# How a helical minibinder meets a nucleotidyltransferase

Our starting design is a 66-residue minibinder whose two helices lie against a helical face of the target, a nucleotidyltransferase from Methanosarcinales. Nobody has measured binding here: every structure and outcome is a computed prediction.

Here is the target: MLTRKQIEKIALKNRVSLFTQERDYVQAVYLSLLYSKTIGLIAASLDHIFAEKVRALLVRGMARDLYDLWFLLERRVKPDIELINSKLALYDKSYSSEEMSERIAQLEKGWSKDLLPLLGVVVPYEVAAKRVVDGLMSVS

And here is the starting binder: MSDKDDEEKRRKISEILEEMQEYVQEYKEILARFDGDADLHELVEGLEKIAEKMEESQERLDKILS

Helix 1 runs from R10, which forms a salt bridge with target D24, past Y27, against target L41, I42 and S45, to F34, on target I49. The chain turns, and helix 2 sets L40, H41 and V44 around target F71. It travels back through M54 and Q58, on target Y35, to L61 and L65, on target A28.

Each mutant is made from, and compared with, the best design so far, which we call the current lead.

## Beside the target's Y67 and F71

With H41N/L65A in place, the binder is predicted to bind the target worse. H41 hydrogen-bonds to target Y67 and lies against that ring and F71, while L65 covers target A28. The mutant cannot be placed reliably. Both new side chains are smaller, so lost packing at either site could be responsible.

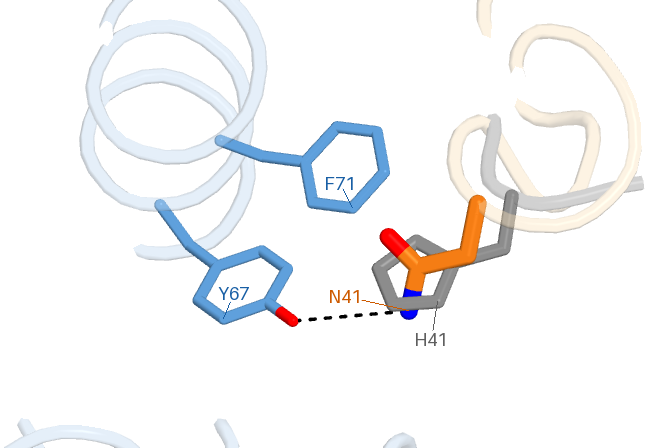
H41N beside target Y67 and F71, with the old side chain gray, the new one orange and target residues blue. These views use one predicted model apiece and draw its polar contacts as dashes; the text goes by what most predictions agree on, which may be fewer bonds.

The H41W/S66L variant, set against the current lead, is a weaker binder in the prediction. Terminal S66 has no stable contact to lose, and no dependable arrangement emerges for the mutant. Histidine may fit the target's two rings better than either asparagine or tryptophan, though neither replacement is tested alone.

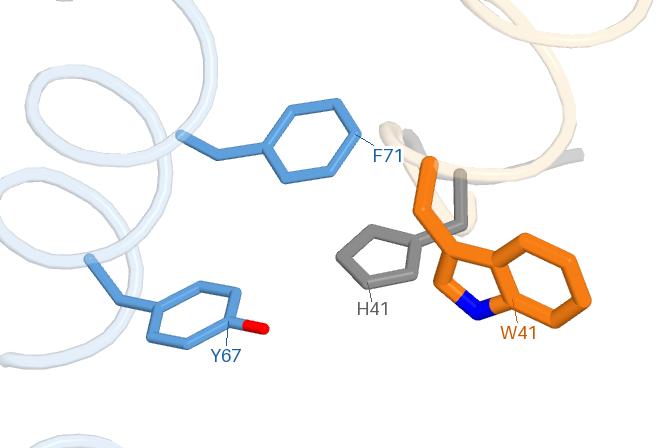
H41W beside target Y67 and F71.

## The target helix around D24

The binder bearing D6L/R10H is predicted to outperform the current lead by a wide margin. Early in helix 1, D6 has no regular partner, whereas L6 rests on target T20. H10 replaces arginine's salt bridge to target D24 with a hydrogen bond. Adding nonpolar contact while removing a negative charge near that aspartate may help, but we cannot divide the credit. Both mutations carry forward.

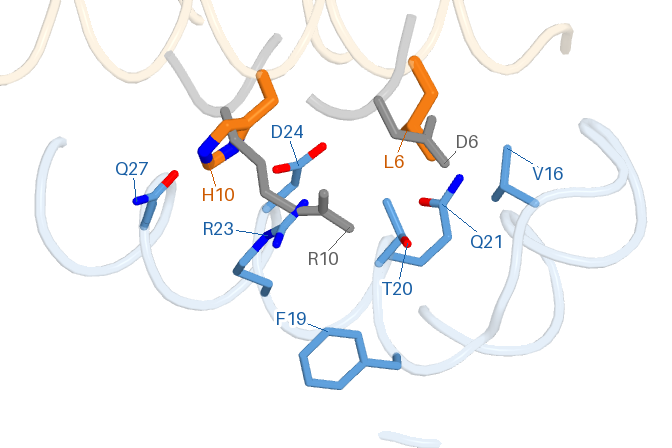
D6L and R10H among target residues including T20, Q21, R23 and D24.

Predicted affinity after S14E/L61M is sharply reduced. On helix 1, S14 makes no lasting contact and E14 only grazes target Q27. On helix 2, M61 meets target A28 and L31 just as leucine does. These contacts do not explain the loss.

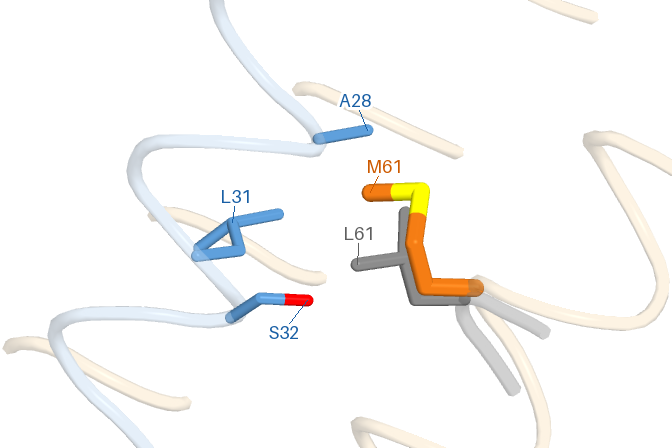
L61M near target A28, L31 and S32.

Here L6M/L17I/A51G greatly lowers computed binding. M6 keeps target T20 and adds V16; position 17 keeps target L31 but trades Y30 for Q27; position 51 still skims target I39 and I42. Little contact disappears, so the cost may lie in the binder's helices, which glycine and beta-branched isoleucine support less well.

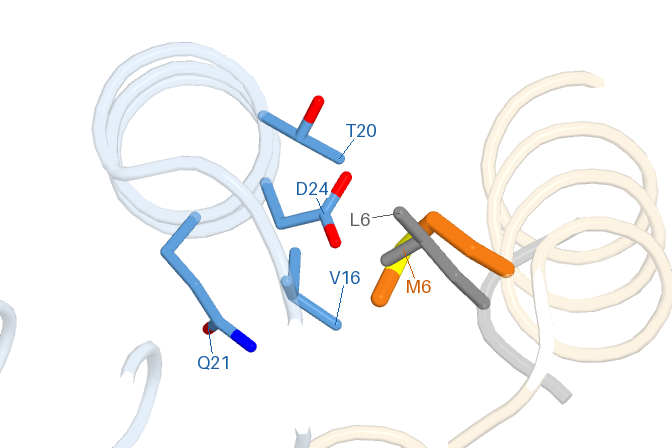
L6M near target V16, T20, Q21 and D24.

## The target's R75 and the central face

With E48K in place, the binder is expected to bind far worse. E48, on helix 2, forms a salt bridge with target R75, and the mutant has no trustworthy placement. This single mutation points to charge: lysine would remove an attraction and bring two positive groups together.

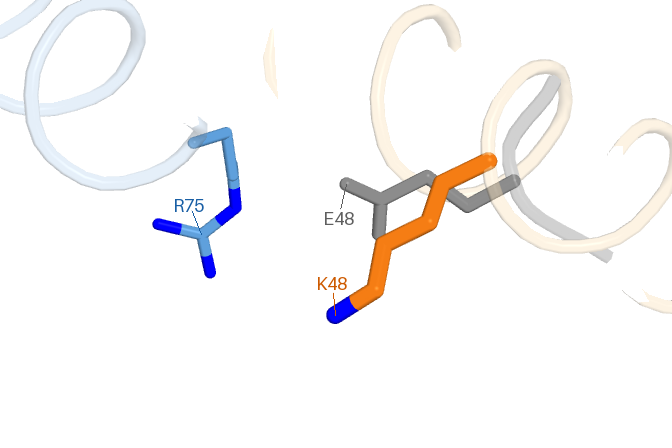
E48K opposite target R75.

The Y27R/L47N variant is modelled as a much weaker binder than the current lead. Y27 lies against target L41 and I42 and hydrogen-bonds to target S45 and the L41 backbone. L47, on helix 2, covers target L46. We cannot locate the replacements reliably, but charged and polar groups probably suit this greasy patch poorly.

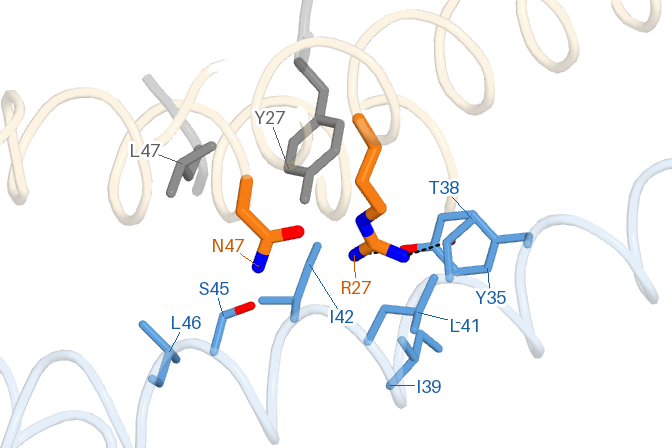
Y27R and L47N with target residues including L41, I42, S45 and L46.

The binder bearing Q21G/A51F falls far short of the current lead in the prediction. Q21 has no consistent partner, A51 just brushes target I39 and I42, and the mutant's position is uncertain. Glycine might loosen helix 1, or phenylalanine might crowd the interface.

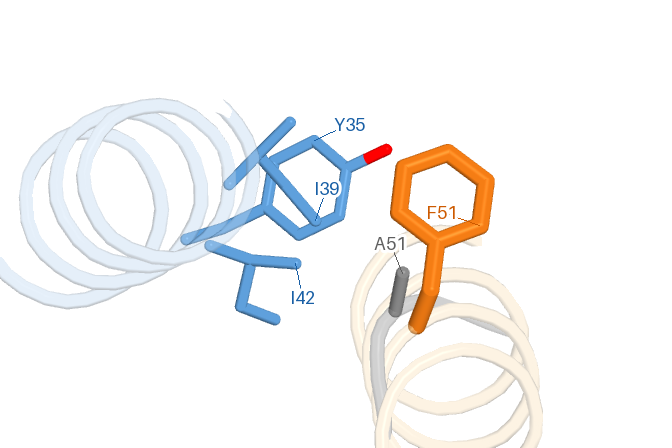
A51F near target Y35, I39 and I42.

## The two ends of the helical hairpin

Computed affinity after F34E is reduced. At the end of helix 1, phenylalanine leans on target I49, while glutamate finds no lasting partner. Binder V44 gains contact with target L46, and the binder's G36 backbone loses a hydrogen bond to target K53. A carboxylate is presumably a poor cover for isoleucine.

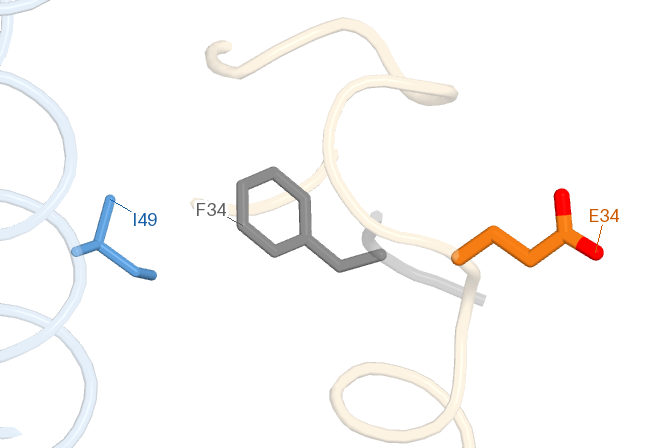
F34E beside target I49.

Here M1N/Q58S/L61I lowers predicted binding steeply. M1 hardly reaches target N14, but late in helix 2, Q58 hydrogen-bonds to target S32 and lies against Y35, and L61 covers target A28 and L31. No clear binding geometry emerges. Serine may be too short to do glutamine's job, although the other mutations could contribute.

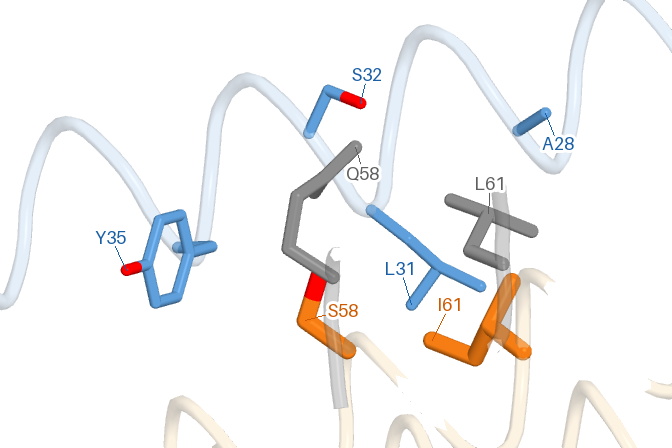
Q58S and L61I facing target A28, L31, S32 and Y35.

With L40V in place, the binder is predicted to bind about the same. At the start of helix 2, valine retains target D68 and L72 and exchanges F71 for I49, suggesting some latitude in nonpolar size. The shifts at binder V44 and G36 seen with F34E recur, so that earlier loss more likely arises at position 34 itself. The current lead keeps L40.

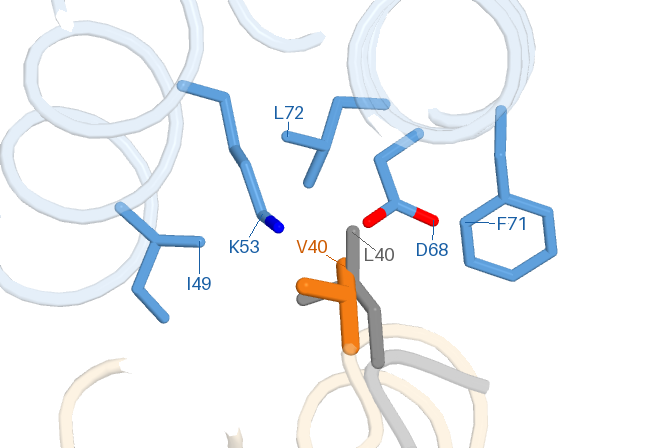
L40V among target I49, K53, D68, F71 and L72.

## Along the face from the target's L31 to F71

The L17A/V24N/L61M variant is computed to be roughly equivalent to the current lead. A17 touches target Q27 and L31, leaving Y30. N24 keeps target L34 and adds a hydrogen bond to T38, while M61 keeps target A28 but loses L31. Binder Y27 gives up its hydrogen bonds, yet it, M20 and M54 all gain packing, so gains may offset losses. L61M is evidently tolerable in this company, but none of these mutations is kept.

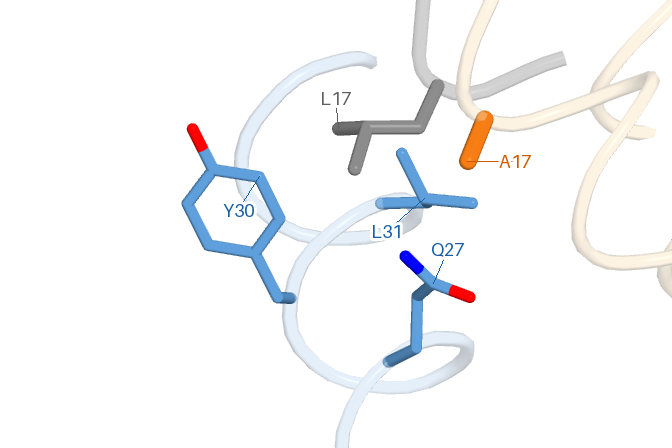
L17A near target Q27, Y30 and L31.

The binder bearing V44W is predicted to underperform the current lead badly. V44, on helix 2, nestles against target F71 and R75. With tryptophan, the complex has no reliable arrangement. The likely reason is size: an indole needs far more room than valine.

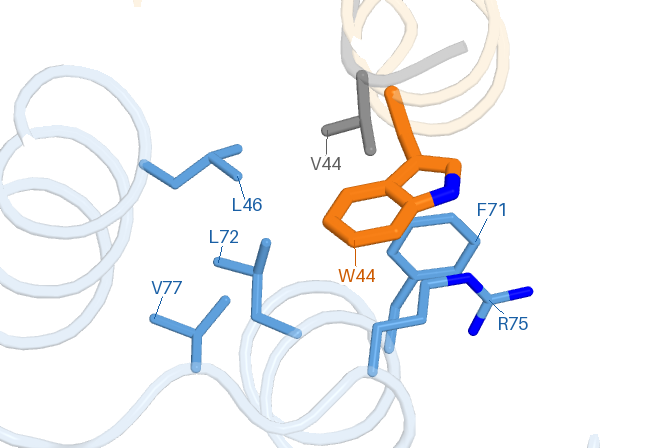
V44W among target residues including L46, F71 and R75.

Modelled affinity after M1Q/Q58W is greatly reduced. Again the marginal M1 changes alongside Q58, and again we cannot place the mutant. Both serine and tryptophan at 58 now accompany losses, consistent with glutamine fitting well against target S32 and Y35, though neither mutant isolates it.

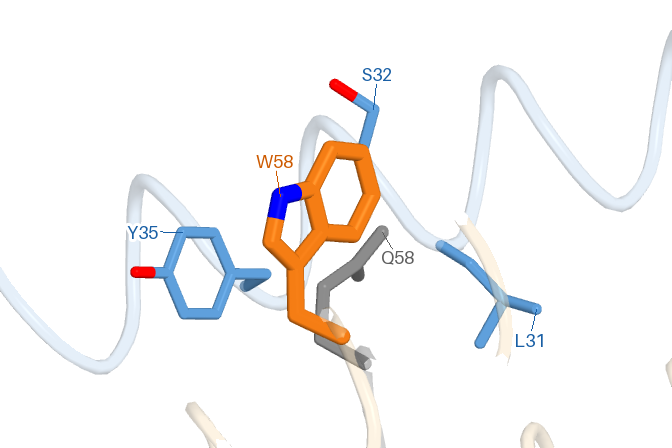
Q58W facing target L31, S32 and Y35.

## Around the rim

Here L6Q/H41L/E55W strongly lowers expected binding. It replaces the leucine on target T20, the histidine that hydrogen-bonds to target Y67, and a helix 2 glutamate just within reach of target Y35. The new contacts cannot be trusted. Added polarity at 6, a lost hydrogen bond at 41 and bulk at 55 are all possible causes.

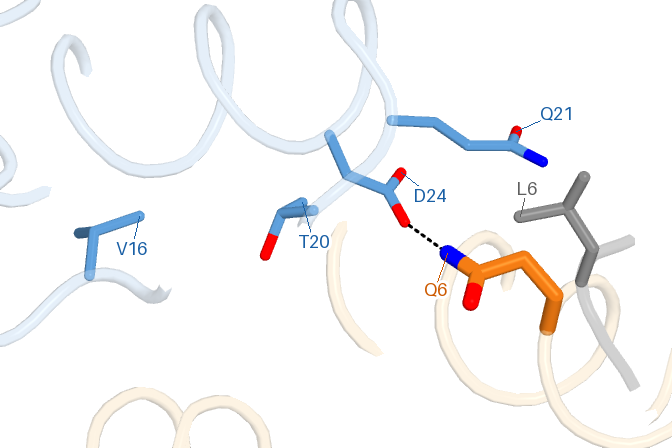
L6Q near target V16, T20, Q21 and D24.

With E55K in place, the binder is predicted to bind better. Lysine, like glutamate, only grazes target Y35, so local contacts offer no explanation. Far away, binder D3 gains contact with target K13. Reversing a charge on this acidic binder may alter its helix stability or how it sits. E55K joins the current lead.

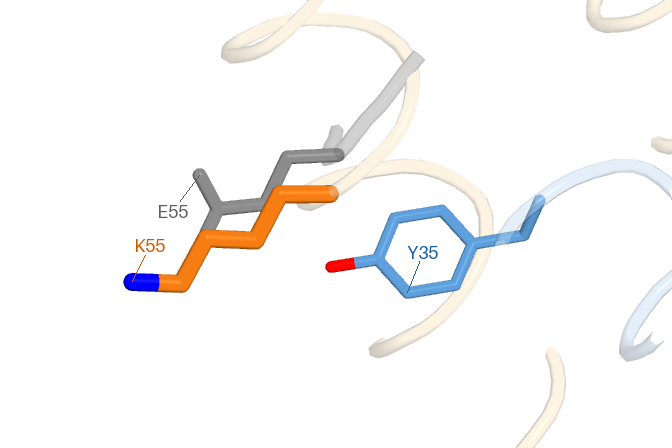
E55K beside target Y35.

The K28Y/A51E variant, set against that new lead, is a weaker binder in the prediction. On helix 1, K28 has no stable contact and Y28 merely brushes target L41. E51 presses on target I39, which alanine only skims. That closer contact puts a charge against a nonpolar side chain, which may cost more than it earns.

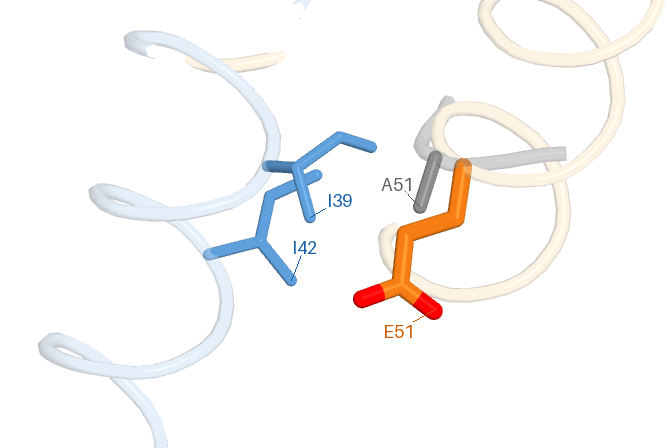
A51E beside target I39 and I42.

## The flanks of the two binder helices

The binder bearing L17K/L31K/E45F is computed to outperform the current lead. K17 leaves target Y30 for Q27 and keeps L31, plausibly through its hydrocarbon stem. Binder K31 gives up leucine's contact with target S45. On helix 2, where E45 has no regular partner, F45 lies against target F71 and R75, both natural neighbours for an aromatic ring.

Elsewhere, binder I13, F34 and L47 gain packing, while D3 and H10 lose some. F45 is an appealing explanation, but it is never tested alone. All three mutations carry forward.

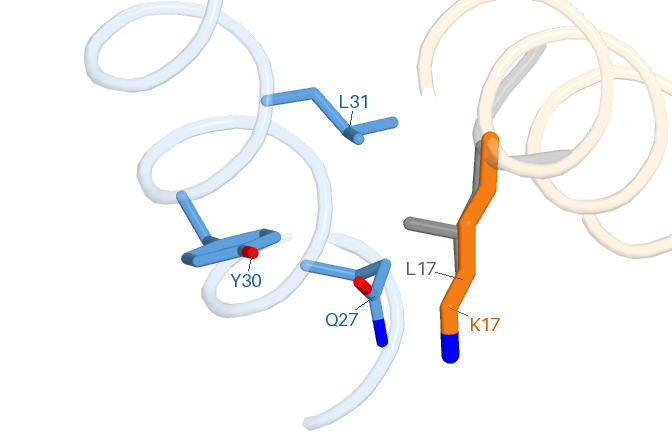
L17K near target Q27, Y30 and L31.

Predicted affinity after V24A/Q58H is essentially unchanged. A24 still meets target L34, and H58 keeps target Y35 while losing the hydrogen bond to S32. New hydrogen bonds, from binder K17 to target Q27 and binder Q21 to target Y30, may compensate. So the bond to target S32 appears dispensable in this setting. Neither mutation is kept.

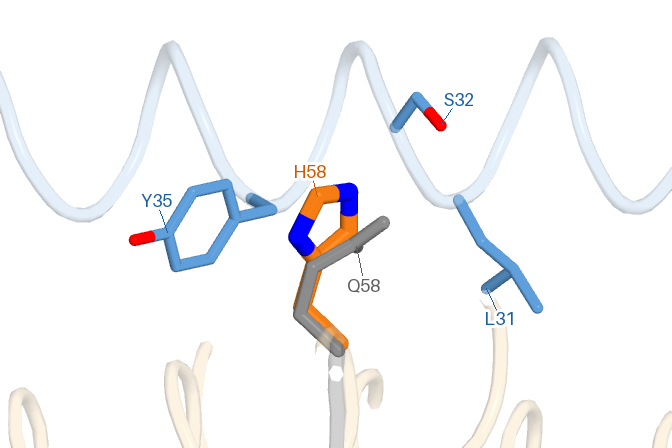
Q58H facing target L31, S32 and Y35.

## The whole interface

The best design overall carries D6L/R10H/L17K/L31K/E45F/E55K and is predicted to bind far better than the starting design.

Its sequence is: MSDKDLEEKHRKISEIKEEMQEYVQEYKEIKARFDGDADLHELVFGLEKIAEKMKESQERLDKILS

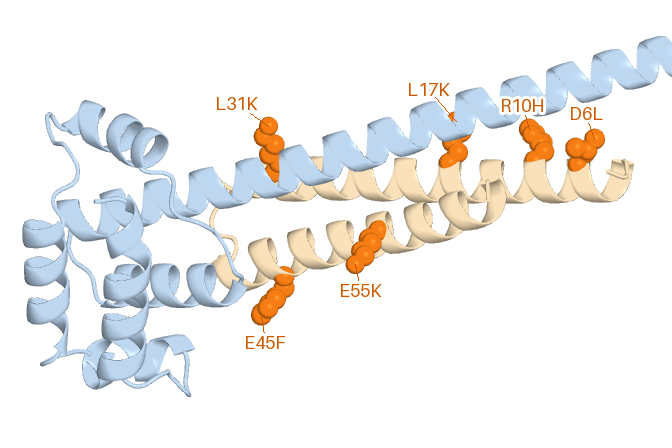
The final complex, with the target pale blue, the binder pale orange and side chains that differ from the start as orange spheres.

So what does this target want? The predictions favor a largely nonpolar centre, with binder Y27, F34 and L47 covering target I42, L46 and I49, and the tyrosine also hydrogen-bonding to target S45. Around target F71 and R75, they favor a compact side chain at binder position 44 and an acid at 48. Single mutations give the clearest support for F34, V44 and E48.

From grouped mutations, and so more tentatively, the predictions favor leucine at binder position 6 with histidine at 10 near target D24, histidine at 41, an aromatic ring at 45, alanine at 51, and glutamine or histidine at 58 against target Y35. Lysine is preferred to glutamate at 55, while positions 17, 24 and 40 allow some variety.

They argue against charge on the central nonpolar patch, bulk at 44, a positive residue at 48 and, less certainly, glycine within the helices. An extra contact alone is no assurance of better predicted binding; its chemistry should suit the surface it meets.